Designing a minibinder for an exposed strand and its neighbouring helices

An exposed beta strand poses a particular chemical problem. Its backbone offers hydrogen bonds only to a partner in the proper register, while its side chains mix charged and aromatic groups that need different company. The target here, an NADPH-dependent FMN reductase-like domain-containing protein from Acetoanaerobium, presents such a strand beside a helical surface. Every structure and every statement about binding below comes from computation, and none from experiment.

Target sequence: MLYIFSSDSPSIQLSEMINAFCHSYSDFKFVTLDNLPSLKPNDKVLFAWEADICGVDTSILKLIHKAYLSSPKFFSGCKGSILCFSKTIFYTKYFSSHIAFLTNNMGLEFIGKPMVEAVESYNNFKNKQRLNNISLKQLCLEECMNLGKRLKNDKHELQQNPKITAVHASHIDRSNTYALMKLILDNLSIEKSIFSLAEERIMDCRGCDFEQCMNFSNHGVCYYEGDKLKDIFKSLDSSQALLVACPNYNDSMPANYFAMINRMTYIYRQKDFSDKYLYAIIVSANSGFDMVAGQIISAFCFNKGFRLAPNFALMEQANEPLSILNLPHINQSMSKYAKDLEKKLKEN

Starting binder sequence: MEEEELYRLEDESEDGERRIEVRIFRRRLLDEEKPHYYAIGKVTRRGKLAYKEGRNLNIEADDPEEVAEKIKEATEEIVEELEKNS

Predicted structure:
Amino acid sequence: MLYIFSSDSPSIQLSEMINAFCHSYSDFKFVTLDNLPSLKPNDKVLFAWEADICGVDTSILKLIHKAYLSSPKFFSGCKGSILCFSKTIFYTKYFSSHIAFLTNNMGLEFIGKPMVEAVESYNNFKNKQRLNNISLKQLCLEECMNLGKRLKNDKHELQQNPKITAVHASHIDRSNTYALMKLILDNLSIEKSIFSLAEERIMDCRGCDFEQCMNFSNHGVCYYEGDKLKDIFKSLDSSQALLVACPNYNDSMPANYFAMINRMTYIYRQKDFSDKYLYAIIVSANSGFDMVAGQIISAFCFNKGFRLAPNFALMEQANEPLSILNLPHINQSMSKYAKDLEKKLKEN
Amino acid sequence: MEEEELYRLEDESEDGERRIEVRIFRRRLLDEEKPHYYAIGKVTRRGKLAYKEGRNLNIEADDPEEVAEKIKEATEEIVEELEKNS
Repeated sequence: MLYIFSSDSPSIQLSEMINAFCHSYSDFKFVTLDNLPSLKPNDKVLFAWEADICGVDTSILKLIHKAYLSSPKFFSGCKGSILCFSKTIFYTKYFSSHIAFLTNNMGLEFIGKPMVEAVESYNNFKNKQRLNNISLKQLCLEECMNLGKRLKNDKHELQQNPKITAVHASHIDRSNTYALMKLILDNLSIEKSIFSLAEERIMDCRGCDFEQCMNFSNHGVCYYEGDKLKDIFKSLDSSQALLVACPNYNDSMPANYFAMINRMTYIYRQKDFSDKYLYAIIVSANSGFDMVAGQIISAFCFNKGFRLAPNFALMEQANEPLSILNLPHINQSMSKYAKDLEKKLKEN
Repeated sequence: MEEEELYRLEDESEDGERRIEVRIFRRRLLDEEKPHYYAIGKVTRRGKLAYKEGRNLNIEADDPEEVAEKIKEATEEIVEELEKNS
């Protein structure tokens, strides 16, 4: 069954997007505050929201809040997608990442390339219009219909021998983040390749023009041939999952993560990441987990099209060197996270 | 894709506190010869949405009178479901 979380009175723009999304579904139901469903495994969920003057959709927040009060695991076994509309060029990515973080912590998986956004008079579709002879609105509605089909027909095949690419940006001697990553990886019966971004030879994207970048990409390279990012991207191409281990550096990812994300452009032009699961380890002394998680969701899930695994982020508080290994719950939390990760990738 | 509302049924309880609405749409895809039909049904109670559902209608007919008959049948089925959820 498809369940739609939306305002009681959506705009004409959002209503048309929802209805196009639903084209491939025989039946679909709208969630109301008075009629909250009991979701079953393999049910599909759509969050269809539009920005008010504050840049949020209060109806969506009320529905998610009531769903959480029913169960902290309300979305377990389900897969989701997002439709969003804003009359301005603001809010769509920010509030969508918040929805994804909240509901993913309640057990929701997001499929690869999980979002269609529309801004203003569908102005964000202008580049696609230059390639097609149809209106901006028709382009948007076709993308909504295609997203609905992808969610309905979504199948992720388990692998006999899956591979995971793990990336960190830590100096290994004293890092809580690295220690937790190694603890998790050592408890996986999965082929793994581990890469460090802490080395000083990580160059940021230089902003090559589109034709130049495409020419390098057609040969499987970037302008900066022969650095570690090429090896990471080669490993990722053959992998079923990416694990990113991120300390909270001033409520943000470490700088070399942004260099890696920016450099992914050349492989993204030639390769599709929508079949690969995203996992994260986030370590912070106090707060800011949601800031880092939101950046990871925006960069890898929304922008690069990775699947957002259920409960994708293991978030642990630690400050003193290696103190994360002494947390009373750490072995249980690690074991559950590793087991759930392996279950998503590996055939029994 | 082009879309048109073909039919709307509205029914209100005698006290005005409950309203049922069924809307039927026809959708034409650019590369497809035959149209698609879908329905949206909702129940409003005291001005608040109480229930809402949608269906794709499997209408294979080409004759406009036969299409209208199938739309009427689908509308009646949806009204029965809305009344159960009133």

In the starting model, the fourth strand of the 86-residue binder pairs with the target strand running from Asp27 to Phe30. Binder Arg27, His36 and Tyr38 meet the target helix bearing Asn19 and His23, while binder Met1 and Leu29 reach Met145 on another helix. Each variant is made from the running best and compared with it, beginning with this design.

What happens when binder Lys52, in the fourth strand, is edited to give Lys52Val?

Result: The edit is expected to reduce affinity greatly and is not kept. Lys52 shares a backbone hydrogen bond with target Phe30 and lies against that residue. The valine variant has no reliable bound model, so its contacts are unknown. Valine generally suits strands, but a long, flexible side chain may cover the phenyl ring in a way that a short, branched one cannot.

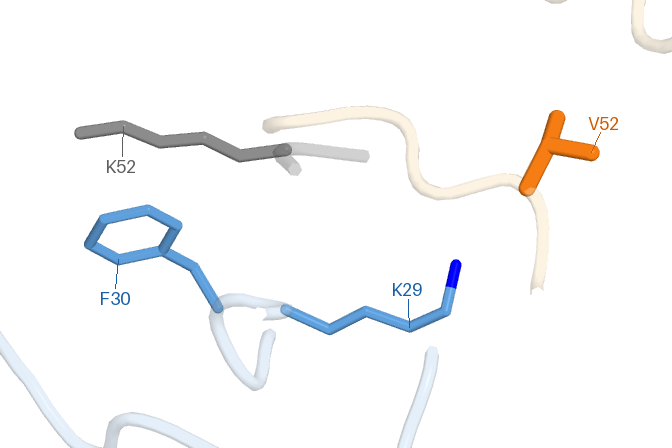
Lys52Val is overlaid on the earlier design's pose near target Lys29 and Phe30, with the old side chain gray, the new one orange and target residues blue. Here and below, any dashes link polar atoms that lie close in one sampled model; the text counts only contacts that most of the models share.

How does Tyr51Met, one position earlier in that strand, affect the design?

Result: A large loss of affinity is predicted, and tyrosine stays. Binder Tyr51 hydrogen bonds to target Lys29, whereas the methionine variant cannot be placed on the target with confidence. Methionine lacks both the hydroxyl and the ring, and either could matter.

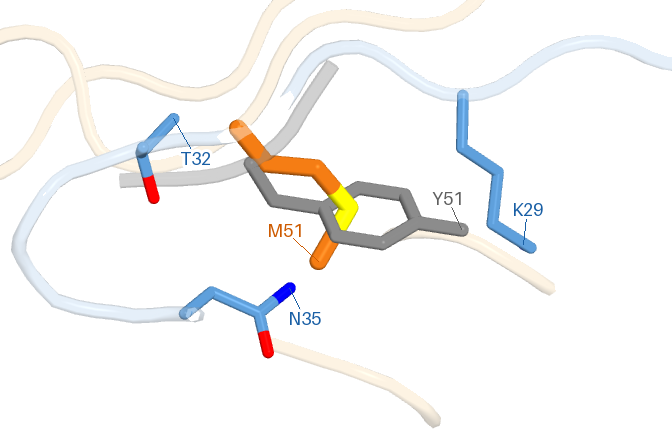
Tyr51Met is superimposed on the earlier pose, beside target Lys29, Thr32 and Asn35.

What does Ala50Val do, also in the fourth strand?

Result: Expected affinity is essentially unchanged, so the running best keeps alanine. Both residues hydrogen bond through their backbone to Thr32 in a target loop. That bond needs no particular side chain, which probably explains why the extra methyl groups make little difference.

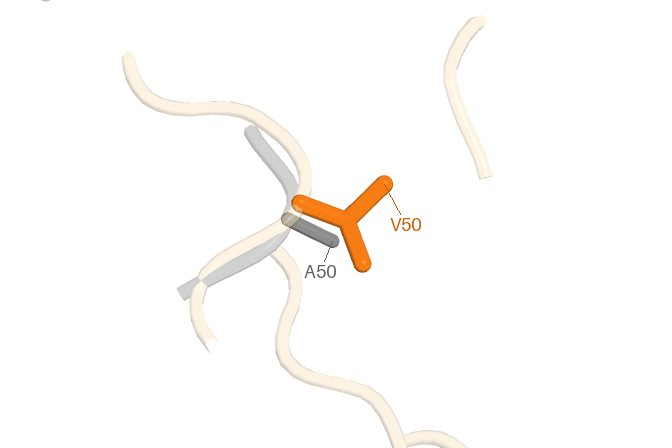
Ala50Val is shown with no target residue near enough to be drawn.

What follows from Arg55Lys, farther along the same strand?

Result: This edit is expected to reduce affinity sharply and is discarded. Binder Arg55 only grazes target Ser26, Asp27 and Phe28, yet the lysine variant yields no trustworthy complex. Such slight contacts do not explain the loss. Since both residues are positive, arginine's reach or its flat guanidinium group may matter beyond charge alone.

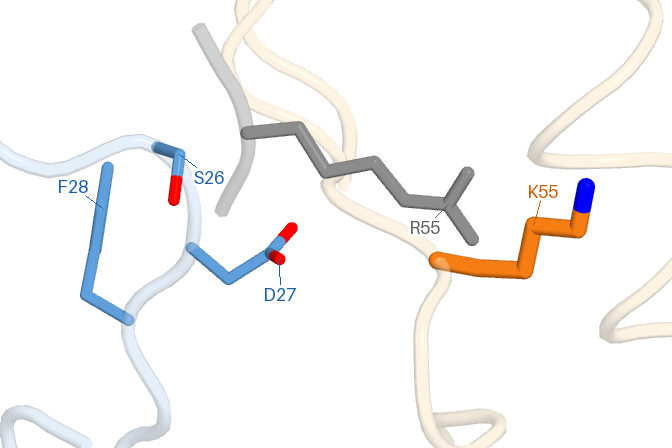
Arg55Lys is laid over the earlier pose, with target Ser26, Asp27 and Phe28.

How does the design respond to Glu3Asp, in the binder's first strand?

Result: Predicted affinity falls steeply, and Glu3 remains. The glutamate merely brushes target Asn19. Aspartate gains a backbone hydrogen bond to target Glu16 but brings its negative charge close to that acidic residue. Elsewhere, binder Glu2 meets target Ile12 and binder Leu29 meets Leu141, while Met1 leaves Ala20 and Leu141 and binder Arg27 loses its hydrogen bond to His23. Repulsion and these losses plausibly outweigh the gains.

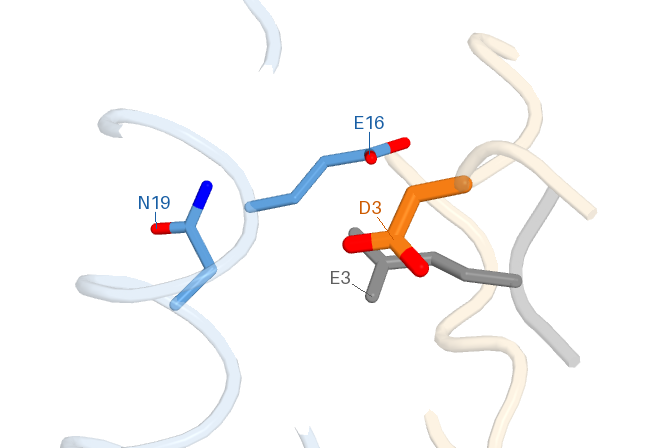
Glu3Asp appears with target Glu16 and Asn19.

What comes of Leu29Ile/Ile40Leu, in a binder loop and the third strand respectively?

Result: The pair is expected to enhance affinity, and this variant becomes the running best. Ile29 keeps the leucine's contact with target Met145 and also reaches His23. Leu40 rests against target Phe28, as isoleucine did, while the backbone bond from binder Ala50 to Thr32 disappears. Both edits change branching while preserving size and hydrophobicity, so a closer fit is a reasonable inference. Neither can be credited alone.

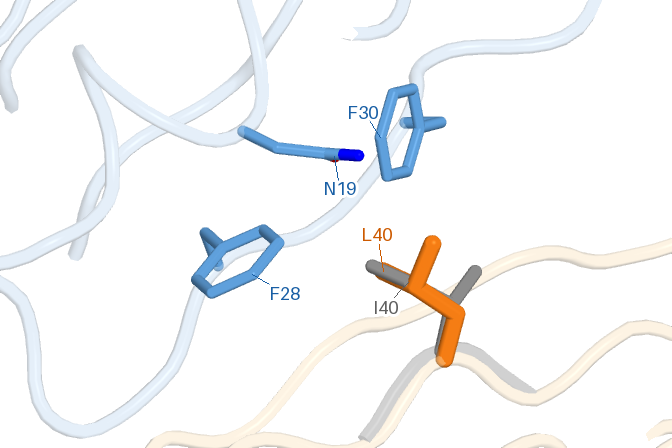
The Ile40Leu edit is shown among target Asn19, Phe28 and Phe30.

What is the effect of Lys52Tyr in the fourth strand?

Result: Affinity is expected to drop greatly, so lysine is retained. With tyrosine, no dependable complex emerges to replace the one in which Lys52 bonds to the backbone of target Phe30 and covers its ring. An aromatic residue might seem a natural partner for phenylalanine, but both tyrosine and valine fare badly here. Lysine's slender shape, its charge, or both may be needed.

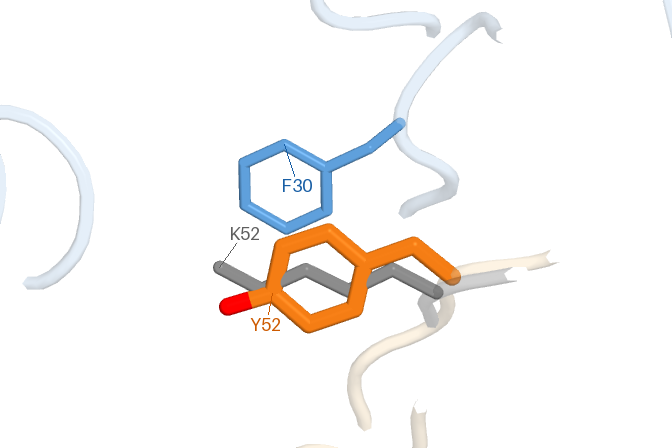
Lys52Tyr is drawn next to target Phe30.

How does Tyr38Trp, in the binder's third strand, compare?

Result: It is expected to reduce affinity severely and is set aside. Tyr38 both hydrogen bonds to target Asn19 and nestles against it, and the tryptophan variant has no credible bound arrangement. An indole is bulkier than a phenol and holds its hydrogen bond donor elsewhere, so it may be unable to serve both roles.

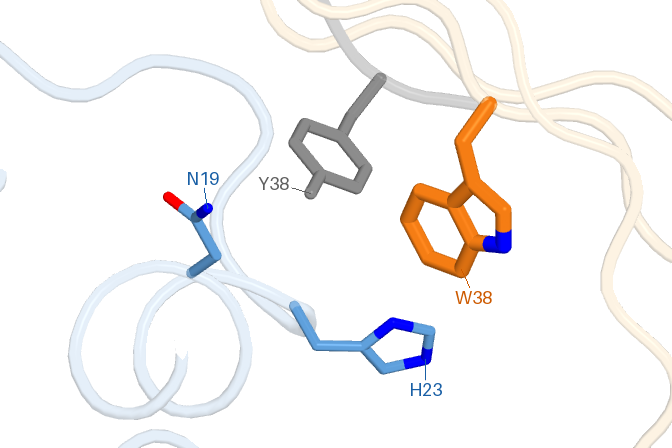
Tyr38Trp is overlaid on the earlier pose, facing target Asn19 and His23.

What does Glu53Phe change in the fourth strand?

Result: Enhanced affinity is predicted, and Phe53 joins Ile29 and Leu40 in the running best. The glutamate only skims target Phe28, Lys29 and Phe30, whereas phenylalanine settles against Lys29. An aromatic face suits the hydrocarbon stretch of a lysine side chain. Binder Arg55 also now lies against target Asp27 and forms a salt bridge with it. Removing a nearby negative charge may free the arginine for that pairing, so part of the benefit could be indirect.

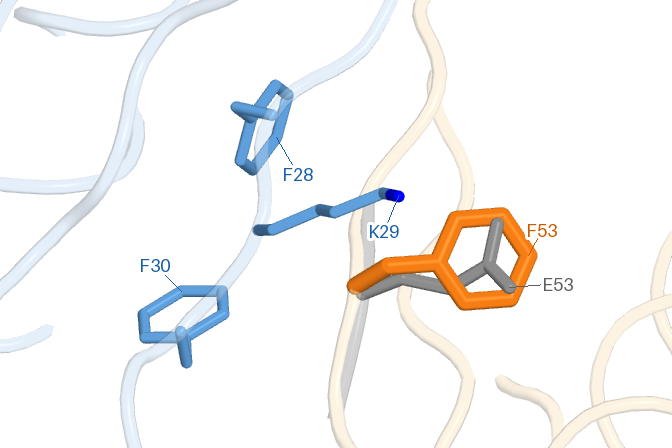
Glu53Phe is shown alongside target Phe28, Lys29 and Phe30.

What happens with Arg27Tyr/His36Trp, in the binder's second and third strands?

Result: Together these edits are expected to reduce affinity greatly, and neither is carried forward. Binder Arg27 hydrogen bonds to the backbone of target Asn19 and to His23, and also lies along His23. Tyrosine preserves only the hydrogen bond to His23. Trp36 contacts His23 as histidine did, but binder Met1 loses target Met145 and Leu40 loses Phe28. The new rings may shift the binder on the helix, though their separate effects are unknown.

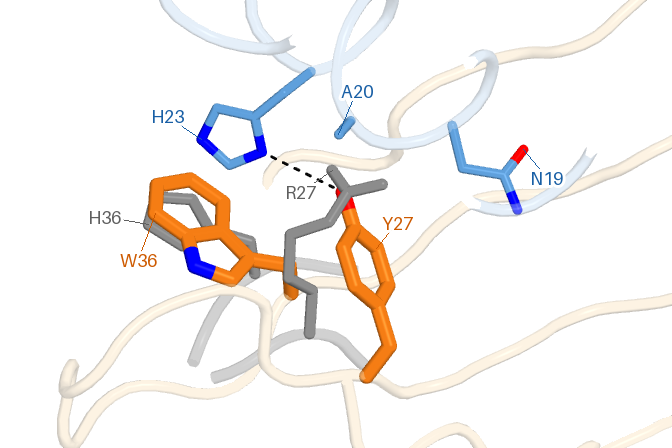
Arg27Tyr/His36Trp is pictured with target Asn19, Ala20 and His23.

What does Arg27Glu do on its own in the second strand?

Result: A steep reduction in affinity is expected, and arginine stays. Glutamate holds no persistent contact with the target, giving up the bonds to Asn19 and His23. Binder Met1 also parts from target Ala20 and Met145, although Ala50 regains its backbone bond to Thr32. A short carboxylate cannot donate a hydrogen bond to a backbone carbonyl, which suggests that this spot needs arginine's length and donor groups.

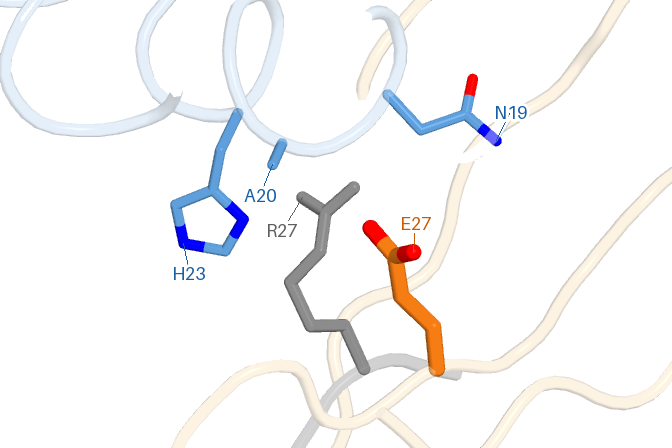
Arg27Glu is seen opposite target Asn19, Ala20 and His23.

How does Gly54Trp, within the binder's pairing strand, fare?

Result: The edit is expected to reduce affinity drastically and is dropped. Gly54 makes a backbone hydrogen bond with target Phe28, while the tryptophan variant has no convincing bound model. Having no side chain, glycine probably lets the strands approach closely where an indole would collide with the target.

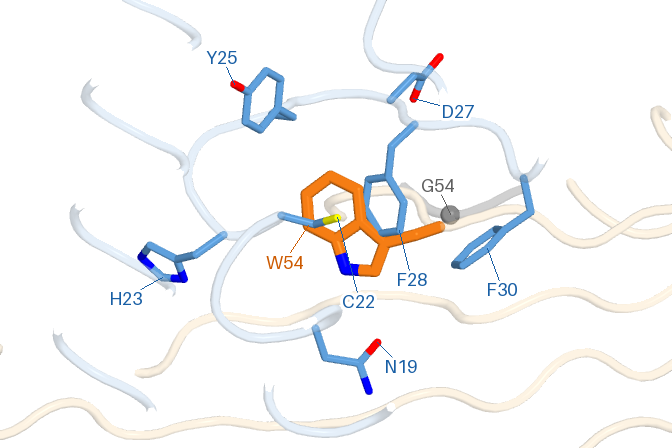
Gly54Trp is placed on the earlier pose amid target residues including Asn19, Cys22, His23, Phe28 and Phe30.

What is the consequence of Arg55Tyr, next door in that strand?

Result: Modelled affinity declines by a wide margin, so Arg55 is kept. Tyrosine still lies against target Asp27, but being neutral it cannot form the arginine's salt bridge. That loss probably contributes. It is unlikely to be the whole story, because lysine also fares badly in the starting design, where the bridge is absent.

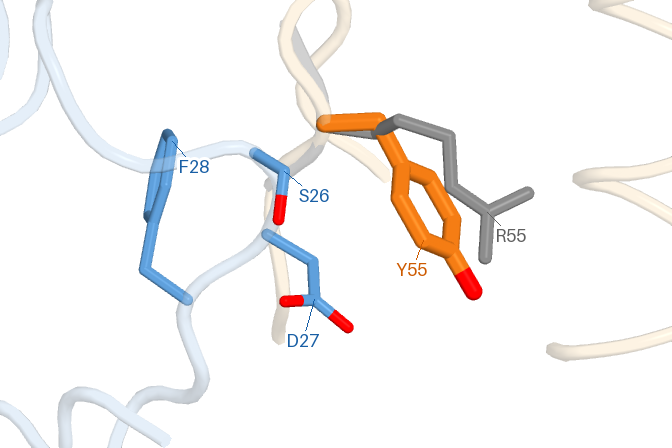
Arg55Tyr is displayed with target Ser26, Asp27 and Phe28.

How does the design take Arg27Gln/Leu49Arg, in its second and fourth strands?

Result: This combination is expected to reduce affinity heavily and is not adopted. Binder Gln27 has only glancing contact with target Asn19 and His23, where arginine made hydrogen bonds. Arg49 gives up the leucine's seat on target Asp8 and Thr32 and only brushes Asp34 and Asn35. Binder Met1 loses its backbone bond to Gln138 and its contact with Met145, and it touches Glu16 instead. Binder Ile29 gains target Ala20, and Leu30 gains Glu142. The weakened hold at position 27 echoes the glutamate variant, but either edit could be costly.

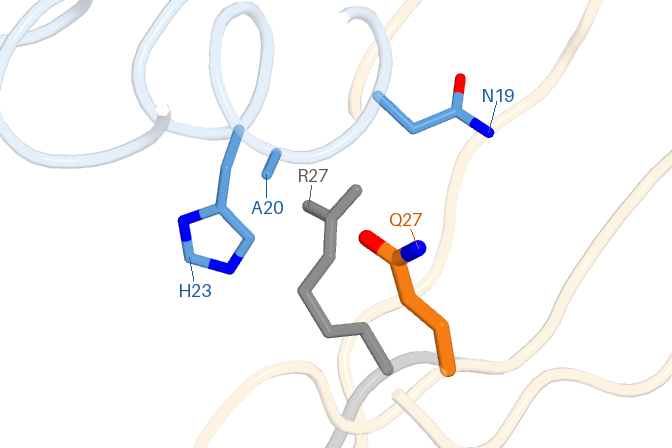
The Arg27Gln edit is shown near target Asn19, Ala20 and His23.

What results from Leu49Phe/Arg55Lys, toward opposite ends of the fourth strand?

Result: Much lower affinity is predicted, leaving the running best unchanged. Binder Phe49 rests on target Asp8 and Thr32 just as leucine does. Lys55 loses the salt bridge and close contact with target Asp27, only skimming Ser26, Asp27 and Phe28. Lysine is the likelier cause, given its large predicted cost as a single edit, although Phe49 is not tested alone.

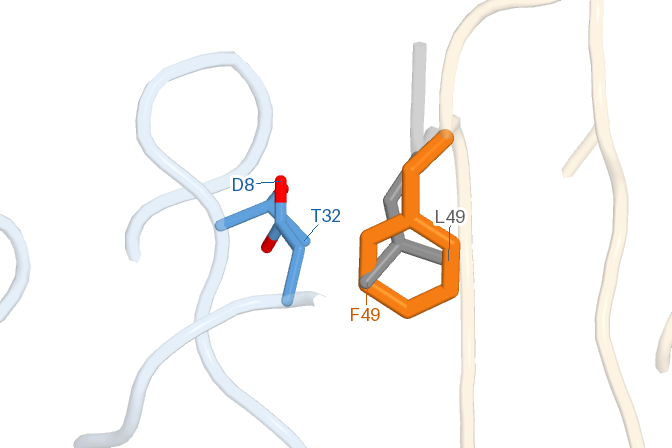
The Leu49Phe edit appears beside target Asp8 and Thr32.

What does Gly54Leu do in the pairing strand?

Result: It is expected to reduce affinity greatly, and glycine remains. The leucine variant cannot be docked reliably, in contrast to the close backbone pairing of Gly54 with target Phe28. Leucine is smaller than tryptophan yet fares similarly, which supports the inference that there is very little room here.

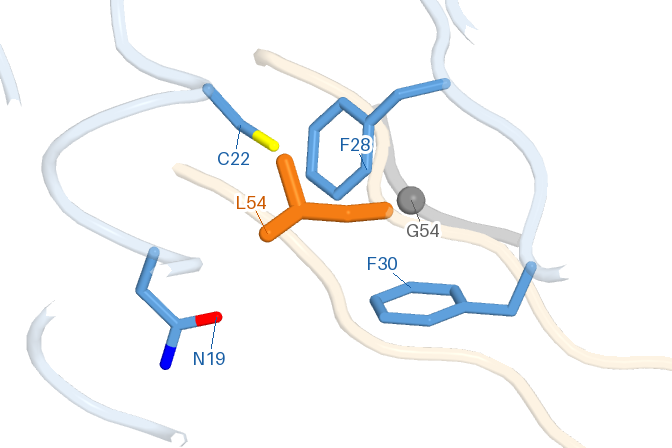
Gly54Leu is superimposed on the earlier pose, among target Asn19, Cys22, Phe28 and Phe30.

How does Phe53Trp, in the same strand, affect the design?

Result: The edit is expected to reduce affinity, so phenylalanine stays. Binder Trp53 keeps the contact with target Lys29 and also touches and hydrogen bonds to Asp27. However, binder Arg55 no longer lies snugly against Asp27. The larger ring may compete with arginine for that residue, a reminder that a new hydrogen bond can come at a neighbour's expense.

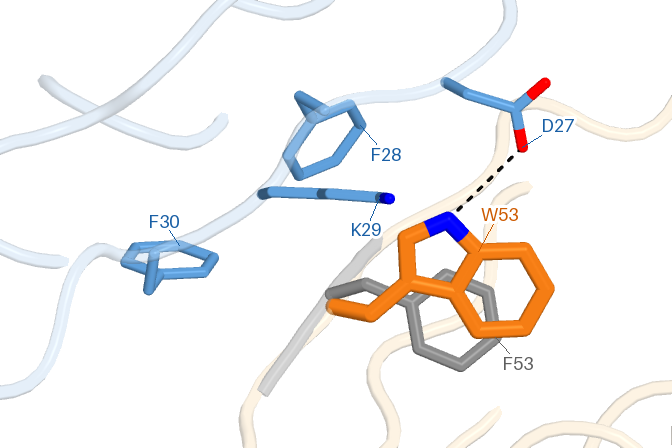
Phe53Trp is drawn with target Asp27, Phe28, Lys29 and Phe30.

The best design overall carries Leu29Ile/Ile40Leu/Glu53Phe. It has a confidently modelled interface and is expected to bind far more strongly than the starting design.

Final binder sequence: MEEEELYRLEDESEDGERRIEVRIFRRRILDEEKPHYYALGKVTRRGKLAYKFGRNLNIEADDPEEVAEKIKEATEEIVEELEKNS

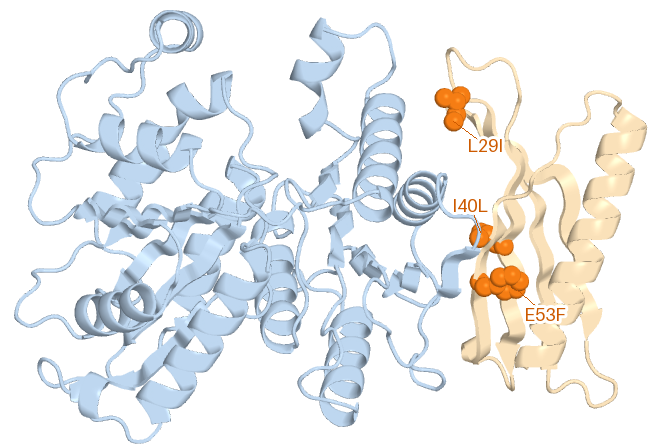
The whole final complex shows the target in pale blue and the binder in pale orange, with side chains that differ from the start as orange spheres.

For this target, the predictions favor a binder strand that pairs closely with the exposed one. Binder Lys52 and Gly54 bond to the backbone of target Phe30 and Phe28, and Asn56, which is never varied, bonds to the backbone of Cys22, His23, Tyr25 and Ser26. The preferred side chains are a flexible lysine at 52, none at 54, phenylalanine at 53 against target Lys29, and arginine at 55 against target Asp27. Tyrosine is preferred to methionine at 51, although its bond to Lys29 is not seen in the final model. Position 50 accepts alanine or valine.

On the helices, the predictions favor binder Arg27 and Tyr38 as hydrogen bonding partners for target Asn19, with Arg27 and His36 beside His23. Nonpolar side chains complete the interface: binder Met1 and Ile29 at target Met145, Leu40 at Phe28, and Leu49 at Asp8 and Thr32. They argue against bulk at 54, tryptophan at 38 or 53, aspartate at 3 near target Glu16, and replacing the arginines at 27 and 55, even where the substitute looks conservative.